# Mutations in a minibinder against a putative nuclear transport factor 2

The target is a putative nuclear transport factor 2 from Monocercomonoides exilis.

Target sequence: MAATPQAASSSVQQLATETLQRYYTLLDTNREGLNTLYQPTSIMTMEGKEFVGAAILTQLKGLPQMKHTPKHFSIQPSPGPNCFHAMVIGEVQVAGTTASTLFAEYFHLVPNGTNFYVANQFFRTRIA

Starting binder sequence: EEEEEEEEEEEEEEEEVEELMELAEEVLEEPIQKNKGSEYRLPASAYYRLIEQLRREVREERR

Predicted starting complex, target first:
């Protein structure tokens, strides 16, 4: 009787999904922790404006305190070993306001050791 | 012909979902056009599969 765990690909995709959940938790509670998710080549496009590498965290740290509530995640393999891309939709609220804001965000996740880094992301919001 | 009164404000939820899906499609226009800085080039259909999966998940939740 042999155990043949098939956790490799399924486990890697689950880890990618958990990375996205952790992304929003860090963005809402500990933005310095996001530094581990970016590389110098990472690109974030927010409402059509690009930020590269270190500029990404600088931009995010300049935003007001927020609370993201991701509602749905869609994730699929992308070319390359253990690479994924994903779409997240949900709501975000700026601390101290009552405005309801919808958001959608695309991510391209690439393995980085035992974790992932965000190679590319696109973010947009809409006032509900 | 049963006019089952929907429990909550289901119409409001449908409108929010439609807005979210529309926003998701808008977000994807940029990577489809701007995938130049990426080591990986993907056809548009790869991005649209994300939308199809997302729409399916939204339908599953409403059950």
């Amino acid at each position: 009787m042999a155990a043949t765990p098939q956790a490799a690909s399924s486990s890697v995709q689950q880890l990618a999904t958990e990375t996205l959940q952790r992304y929003y938790t860090l963005l809402d509670t500990n933005r310095e922790g996001l530094n581990t998710l970016y590389q110098p080549t990472s690109i974030m496009t927010m409402e059509g404006k690009e930020f590269v590498g270190a500029a990404i965290l600088t931009q995010l740290k300049g935003l007001p305190q927020m609370k993201h509530t991701p509602k749905h995640f869609s994730i699929q393999p992308s070319p390359g070993p253990n690479c994924f891309h994903a779409m997240v939709i949900g709501e975000v609220q700026v601390a101290g306001t009552t405005a309801s804001t919808l958001f959608a965000e695309y991510f391209h996740l690439v393995p980085n050791g035992t974790n992932f880094y965000v190679a590319n992301q696109f973010f947009r919001t809409r006032i509900a | 012909e049963e006019e089952e009164e929907e429990e909550e404000e289901e119409e409001e939820e449908e409108e929010e979902v439609e807005e979210l899906m529309e926003l998701a499609e808008e977000v994807l226009e940029e990577p489809i056009q701007k995938n130049k800085g990426s080591e990986y080039r993907l056809p548009a259909s790869a991005y649209y599969r994300l939308i199809e999966q997302l729409r399916r998940e939204v339908r599953e939740e409403r059950r």

All structures and binding changes described here are computed predictions, not laboratory measurements.

## Helix 1 and the target's sheet

The first step is Leu23→Glu/Ser38→Asp. Binder Leu23 lies against target Leu102, Phe103, Ala104, Arg124, Thr125 and Arg126, while Ser38 makes no lasting contact. Predicted binding is sharply down, and the complex cannot be modelled reliably. Burying a charge in place of leucine is the likely cost, although the two mutations are not separated.

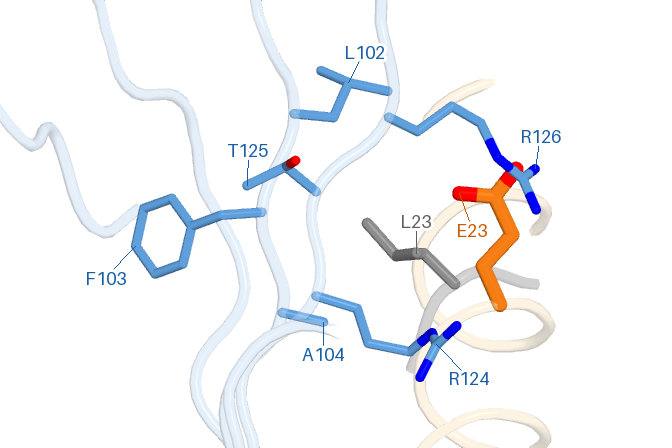
Leu23→Glu, laid onto the earlier pose, near target Leu102, Ala104 and Arg124, with the old side chain gray, the new one orange and target residues blue. In every panel, a dashed line is a polar contact in that particular model; the discussion ignores those that don't recur across predictions.

Leu23→Trp/Gln53→Val changes the same leucine and a helix 2 glutamine that hydrogen-bonds to target Ser74 and Gln76. The pair is predicted to be highly detrimental, again leaving the pose uncertain. Tryptophan may be too large, and valine's side chain cannot form hydrogen bonds; either could be responsible.

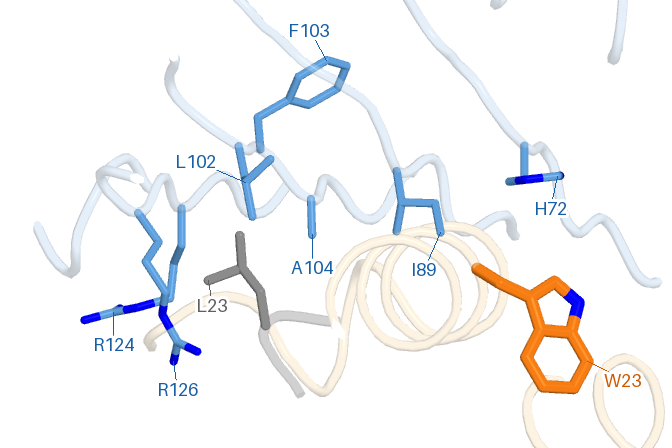
Leu23→Trp, laid onto the earlier pose, near target Ile89, Leu102, Ala104 and Arg124.

Binder Glu26 forms a salt bridge with target Arg126. Introducing Glu26→Lys decreases predicted affinity. The lysine rests against target Arg124, so an attraction probably gives way to repulsion between positive charges.

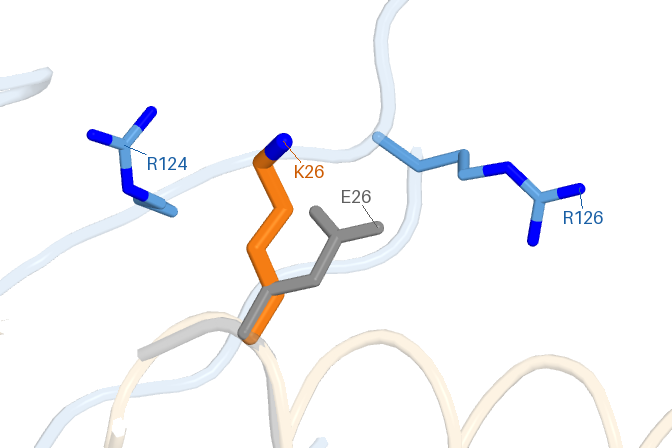
Glu26→Lys beside target Arg124 and Arg126.

## The binder's loop and the target's arginines

Leu42→Met alters a loop residue that touches target Pro79. Predicted binding is flat. Methionine also reaches target Ser78 and His85, but the extra contact apparently adds little, and the starting design stands.

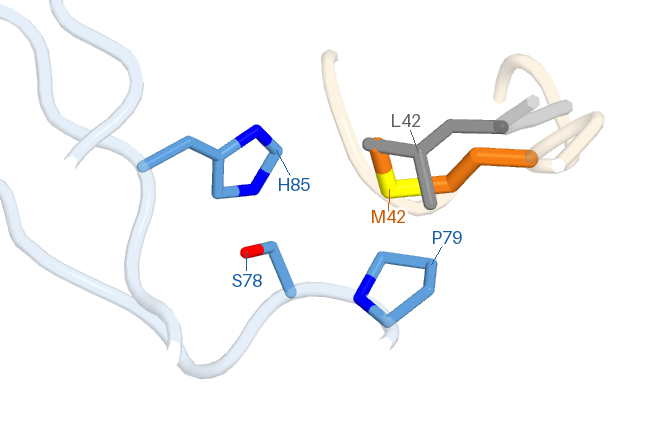
Leu42→Met beside target Ser78, Pro79 and His85.

Glu26→Asn puts a neutral residue in place of the salt-bridge partner of target Arg126. It is predicted to be detrimental. Asparagine only grazes target Arg124 and Arg126. Since neutral and positive replacements both fall short, the salt bridge itself probably matters.

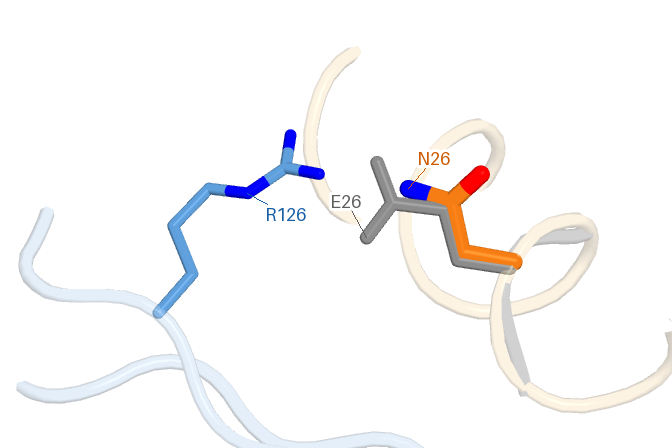
Glu26→Asn beside target Arg126.

In Glu22→Gly/Ala24→Gly/Glu30→Arg, binder Glu22 pairs with target Arg126, Ala24 touches target Met87, and Glu30 pairs with target Arg124 while lying on Phe122. Introducing all three greatly decreases modelled affinity, and no dependable pose emerges. Lost salt bridges, a positive charge near the target's arginine and helix-destabilizing glycines could each contribute.

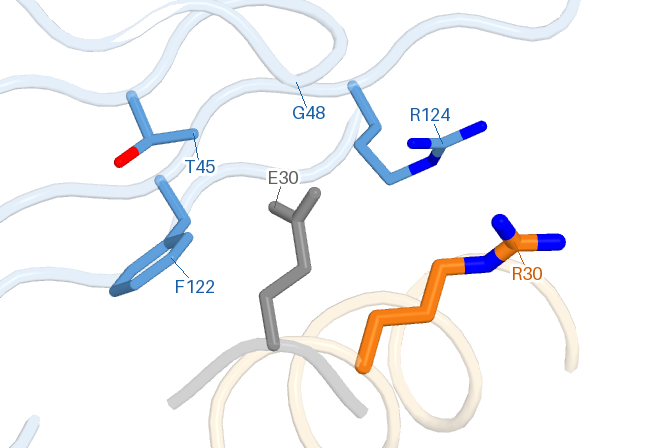
Glu30→Arg near target Thr45, Gly48, Phe122 and Arg124.

## Helix 2 and the strand around target Ser74

Glu57→Gln changes a residue that only brushes target His72 and Phe73. Predicted binding is up, and this becomes the best design so far. Gln57 lies against target His72 and hydrogen-bonds to it and to the backbone of Phe73. The likely reason is that an amide can donate hydrogen bonds, which a charged carboxylate cannot.

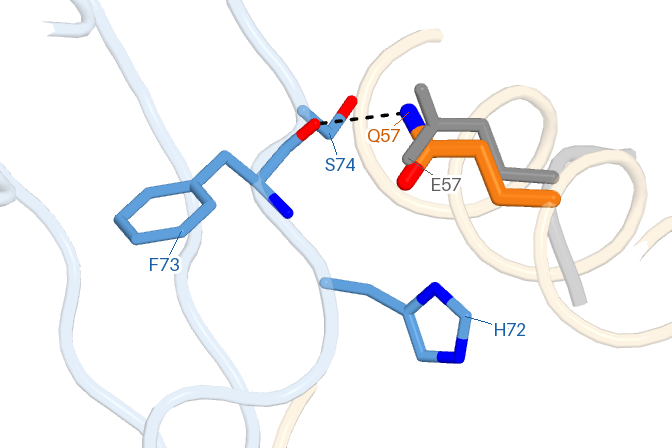
Glu57→Gln beside target His72, Phe73 and Ser74.

Applied to this new design, Gln53→Asn shortens the side chain that hydrogen-bonds to target Ser74 and Gln76. It is predicted to be detrimental. Asn53 hardly reaches either partner, and binder Leu20 loses contact with target Ile89. Glutamine's extra length probably helps it span the gap.

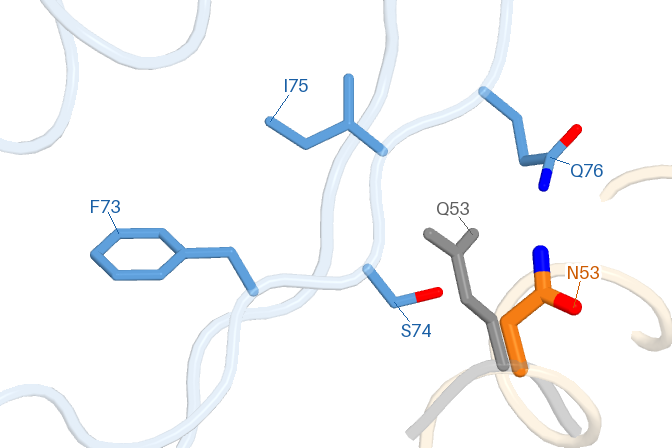
Gln53→Asn beside target Ser74, Ile75 and Gln76.

## The ends of the helix 1 contact surface

Glu16→Ile/Pro31→Val comes next. Binder Glu16 pairs with target Lys71 and touches Leu102, but sits near the target's like-charged Glu91; Pro31 rests on target Tyr106 and Phe122. Introducing the pair increases predicted affinity, and both are kept. Ile16 makes only marginal contact, while Val31 retains both aromatic partners. Relief of charge repulsion or removal of a proline from the helix could explain the gain.

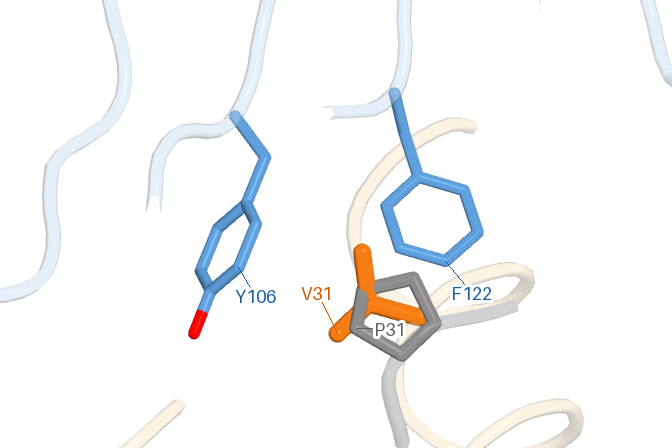
Pro31→Val beside target Tyr106 and Phe122.

In Glu15→Arg/Glu19→Lys/Val58→Asn, binder Glu15 has no stable partner, Glu19 at this stage pairs with target Arg126, and Val58 touches target His72. Predicted binding is up, and all three carry forward. Arg15 stays free, Lys19 lies against target Leu102 and Ala128, and Asn58 hydrogen-bonds to target His72. Binder Glu61 gains a salt bridge with target Lys71, while Glu22 loses its own with Arg126. The new contacts apparently outweigh the lost ones, but no single mutation can be credited.

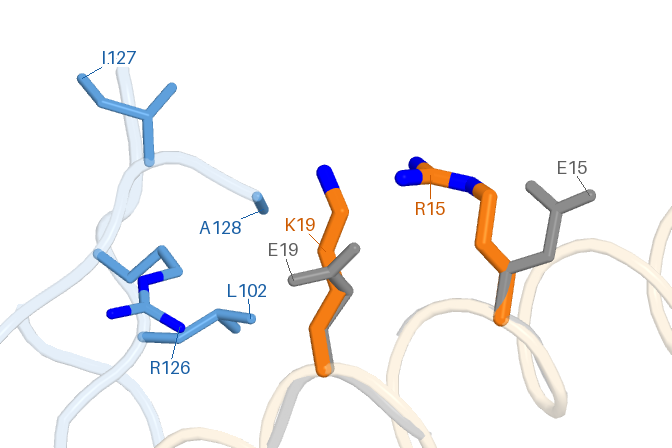
Glu19→Lys and Glu15→Arg, with target Leu102, Arg126, Ile127 and Ala128.

## Helix 2 and the adjoining loop

Glu61→Thr replaces a residue that pairs with target Lys71 and hydrogen-bonds to His72. It is predicted to be neutral and is not kept. Threonine simply rests on target His72, suggesting that the polar bonds at this end of the helix contribute little.

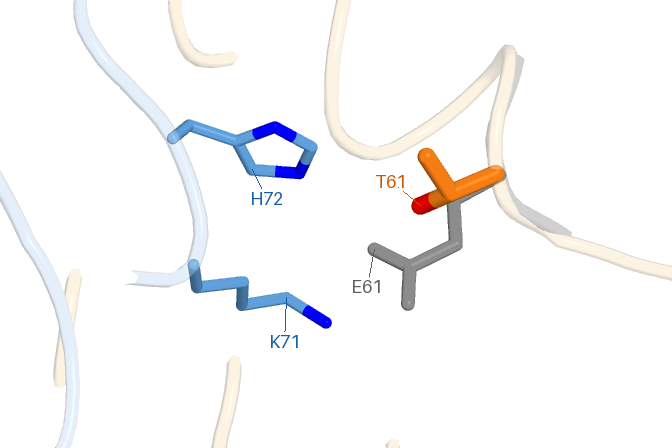
Glu61→Thr beside target Lys71 and His72.

Tyr40→His/Asn58→Thr changes a loop tyrosine that currently has no lasting contact and the asparagine bonded to target His72. Introducing the pair leaves predicted affinity about unchanged, so neither is retained. His40 finds no partner, and Thr58 only skims target His72 and Ile89. The hydrogen bond from position 58 therefore seems dispensable.

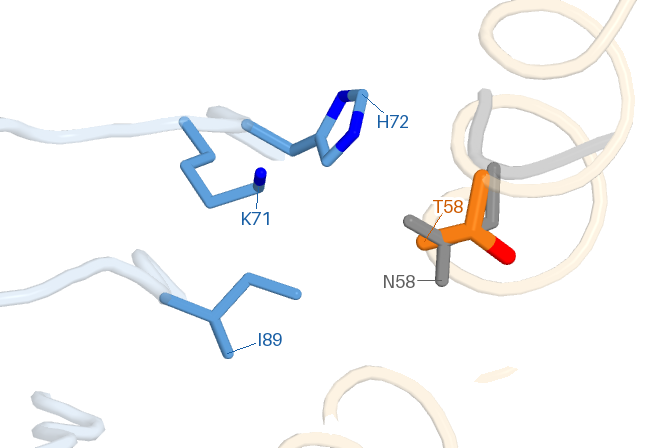
Asn58→Thr near target Lys71, His72 and Ile89.

In Arg41→Ser/Ala46→Thr/Gln53→Asn, binder Arg41 has no regular partner, Ala46 grazes target His85, and Gln53 hydrogen-bonds to target Ser74, Gln76 and the Ile75 backbone. Predicted binding is flat, and the best design so far stands. Ser41 and Thr46 add no real contact. This time Asn53 keeps a bond to target Ser74, and binder Gln57 bonds to target His72, which may explain why the shorter side chain is tolerated here.

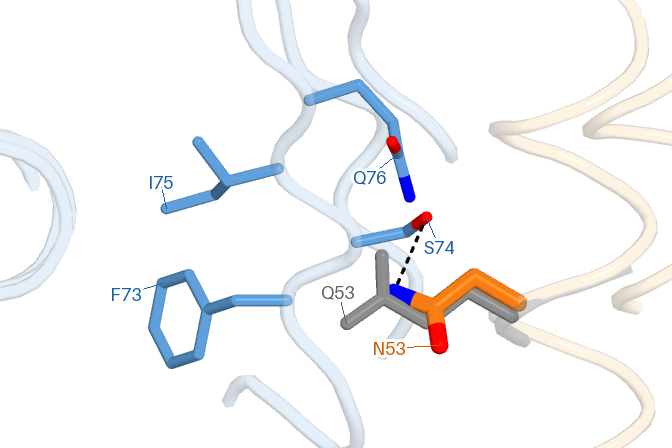
Gln53→Asn with target Phe73, Ser74, Ile75 and Gln76.

## Helix 1 around target Leu102

Lys19→Phe/Leu23→His alters the lysine lying on target Leu102 and Ala128 and the leucine set between target residues 102–104 and 124–126. The pair is predicted to be highly detrimental. Both new residues lose target Leu102, although His23 keeps the other neighbors and hydrogen-bonds to the backbone of target Arg124. Binder Val27 also loses target Phe122. A polar ring probably fits this site less well than leucine, though Phe19 may share the cost.

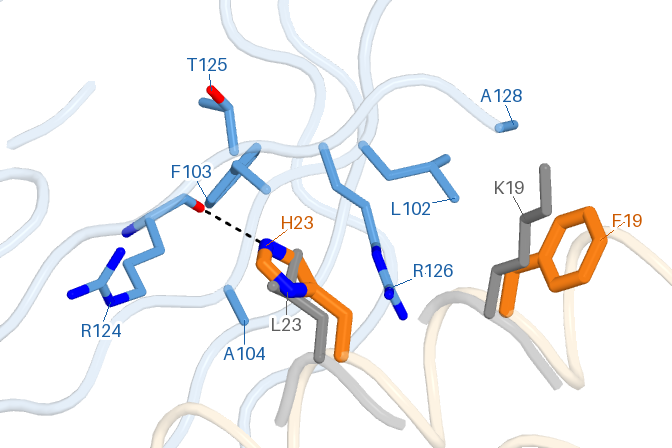
Leu23→His and Lys19→Phe near target Leu102, Ala104, Arg124 and Ala128.

## The rim of the interface

Glu2→Ala/Tyr40→His changes two binder residues with no persistent target contact. Introducing them leaves predicted affinity essentially unchanged, and they are dropped. Neither replacement engages the target, which probably explains the result.

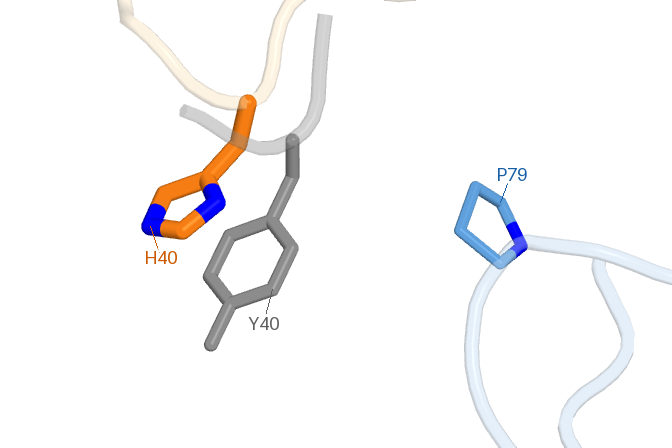
Tyr40→His with target Pro79.

Glu13→Tyr/Tyr40→Val likewise starts from two residues without stable partners. Predicted binding is flat, and neither is kept. Tyr13 brushes target Lys71, which binder Leu20 now also touches, and Val40 stays free. These additions seem too small to matter.

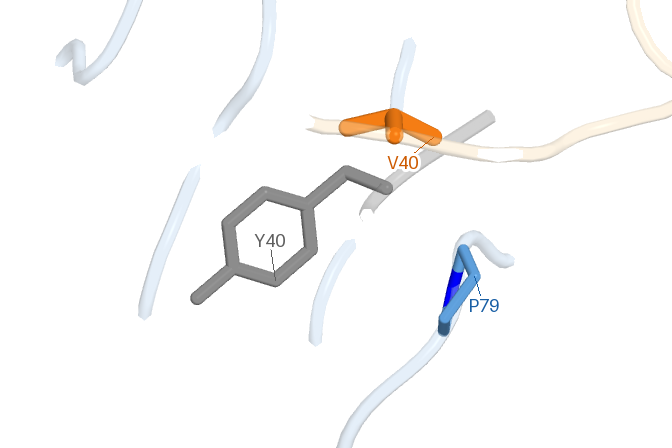
Tyr40→Val with target Pro79.

Tyr40→His/Ala46→Thr/Glu61→Thr combines changes to the unengaged tyrosine, the alanine grazing target His85, and the glutamate bonded to target Lys71 and His72. The set is predicted to be neutral and is not adopted. His40 remains free, Thr46 makes a backbone hydrogen bond with target His85, and Thr61 bonds to target His72. Once more, the salt bridge to target Lys71 appears expendable.

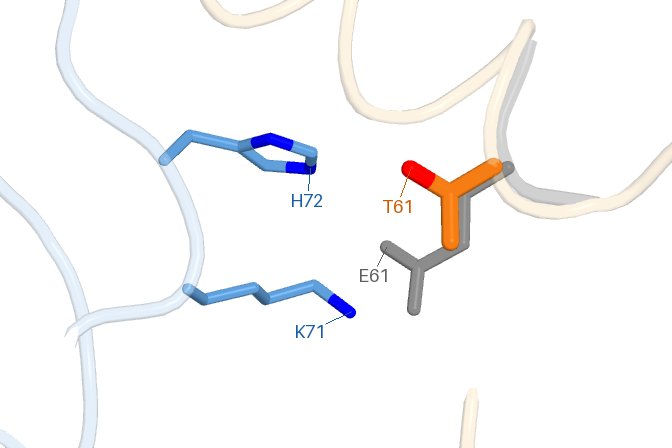
Glu61→Thr with target Lys71 and His72.

In Tyr47→Ala/Arg63→Gln, binder Tyr47 leans on target His85, and the terminal Arg63 has no lasting contact. Introducing the pair increases predicted affinity, and both are kept. Neither new residue holds onto the target. Instead, binder Leu42 shifts from target Pro79 to His85 and Tyr106, and binder Arg49 hydrogen-bonds to target Gln76. Removing the bulky ring may let the loop settle closer, although that mutation is not tested alone.

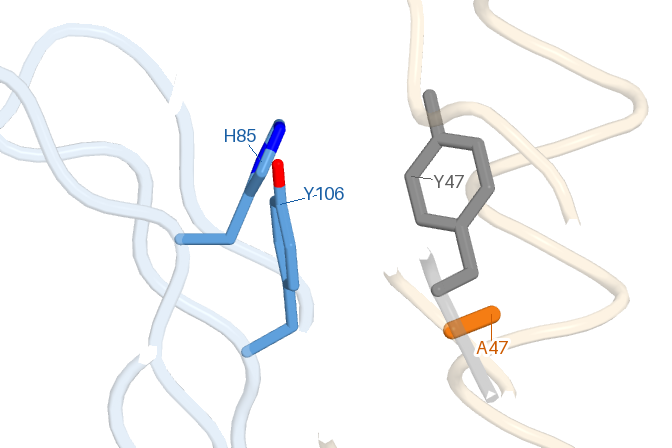
Tyr47→Ala near target His85 and Tyr106.

## The resulting design

The best design overall carries Glu15→Arg/Glu16→Ile/Glu19→Lys/Pro31→Val/Tyr47→Ala/Glu57→Gln/Val58→Asn/Arg63→Gln. It is predicted to bind far better than the starting design, with a confidently modelled interface.

Final binder sequence: EEEEEEEEEEEEEERIVEKLMELAEEVLEEVIQKNKGSEYRLPASAAYRLIEQLRRQNREERQ

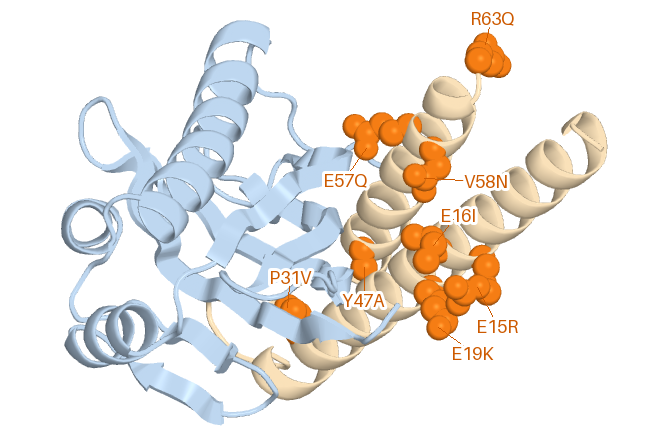
The final complex, with the target pale blue, the binder pale orange and side chains that differ from the start as orange spheres.

## What the target wants from a binder

The predictions favor nonpolar side chains across the target's sheet. Binder Leu23 sits by target Leu102 and Ala104, and every variant replacing it with a charged, bulky or polar residue fares far worse, though always alongside a second mutation. Binder Leu20, Val27, Leu28, Leu50 and Leu54, none of them varied, cover the area around target Met87 and Ile89, while Val31 and Leu42 meet target Tyr106.

Polar contacts flank this core. The predictions favor glutamate at binder position 26, facing target Arg126, and are consistent with keeping Glu30 against target Arg124. Along target residues 72–76, they favor glutamine at binder positions 53 and 57, where a long amide can both donate and accept hydrogen bonds. A small residue at position 47 may leave room for the loop, and positions 40, 58 and 61 tolerate the replacements tried.

The predictions argue against replacing Leu23, removing or reversing the charge at position 26, and shortening Gln53 on its own. Glycines in helix 1 and a positive charge at position 30 also look risky, although they are only tested together.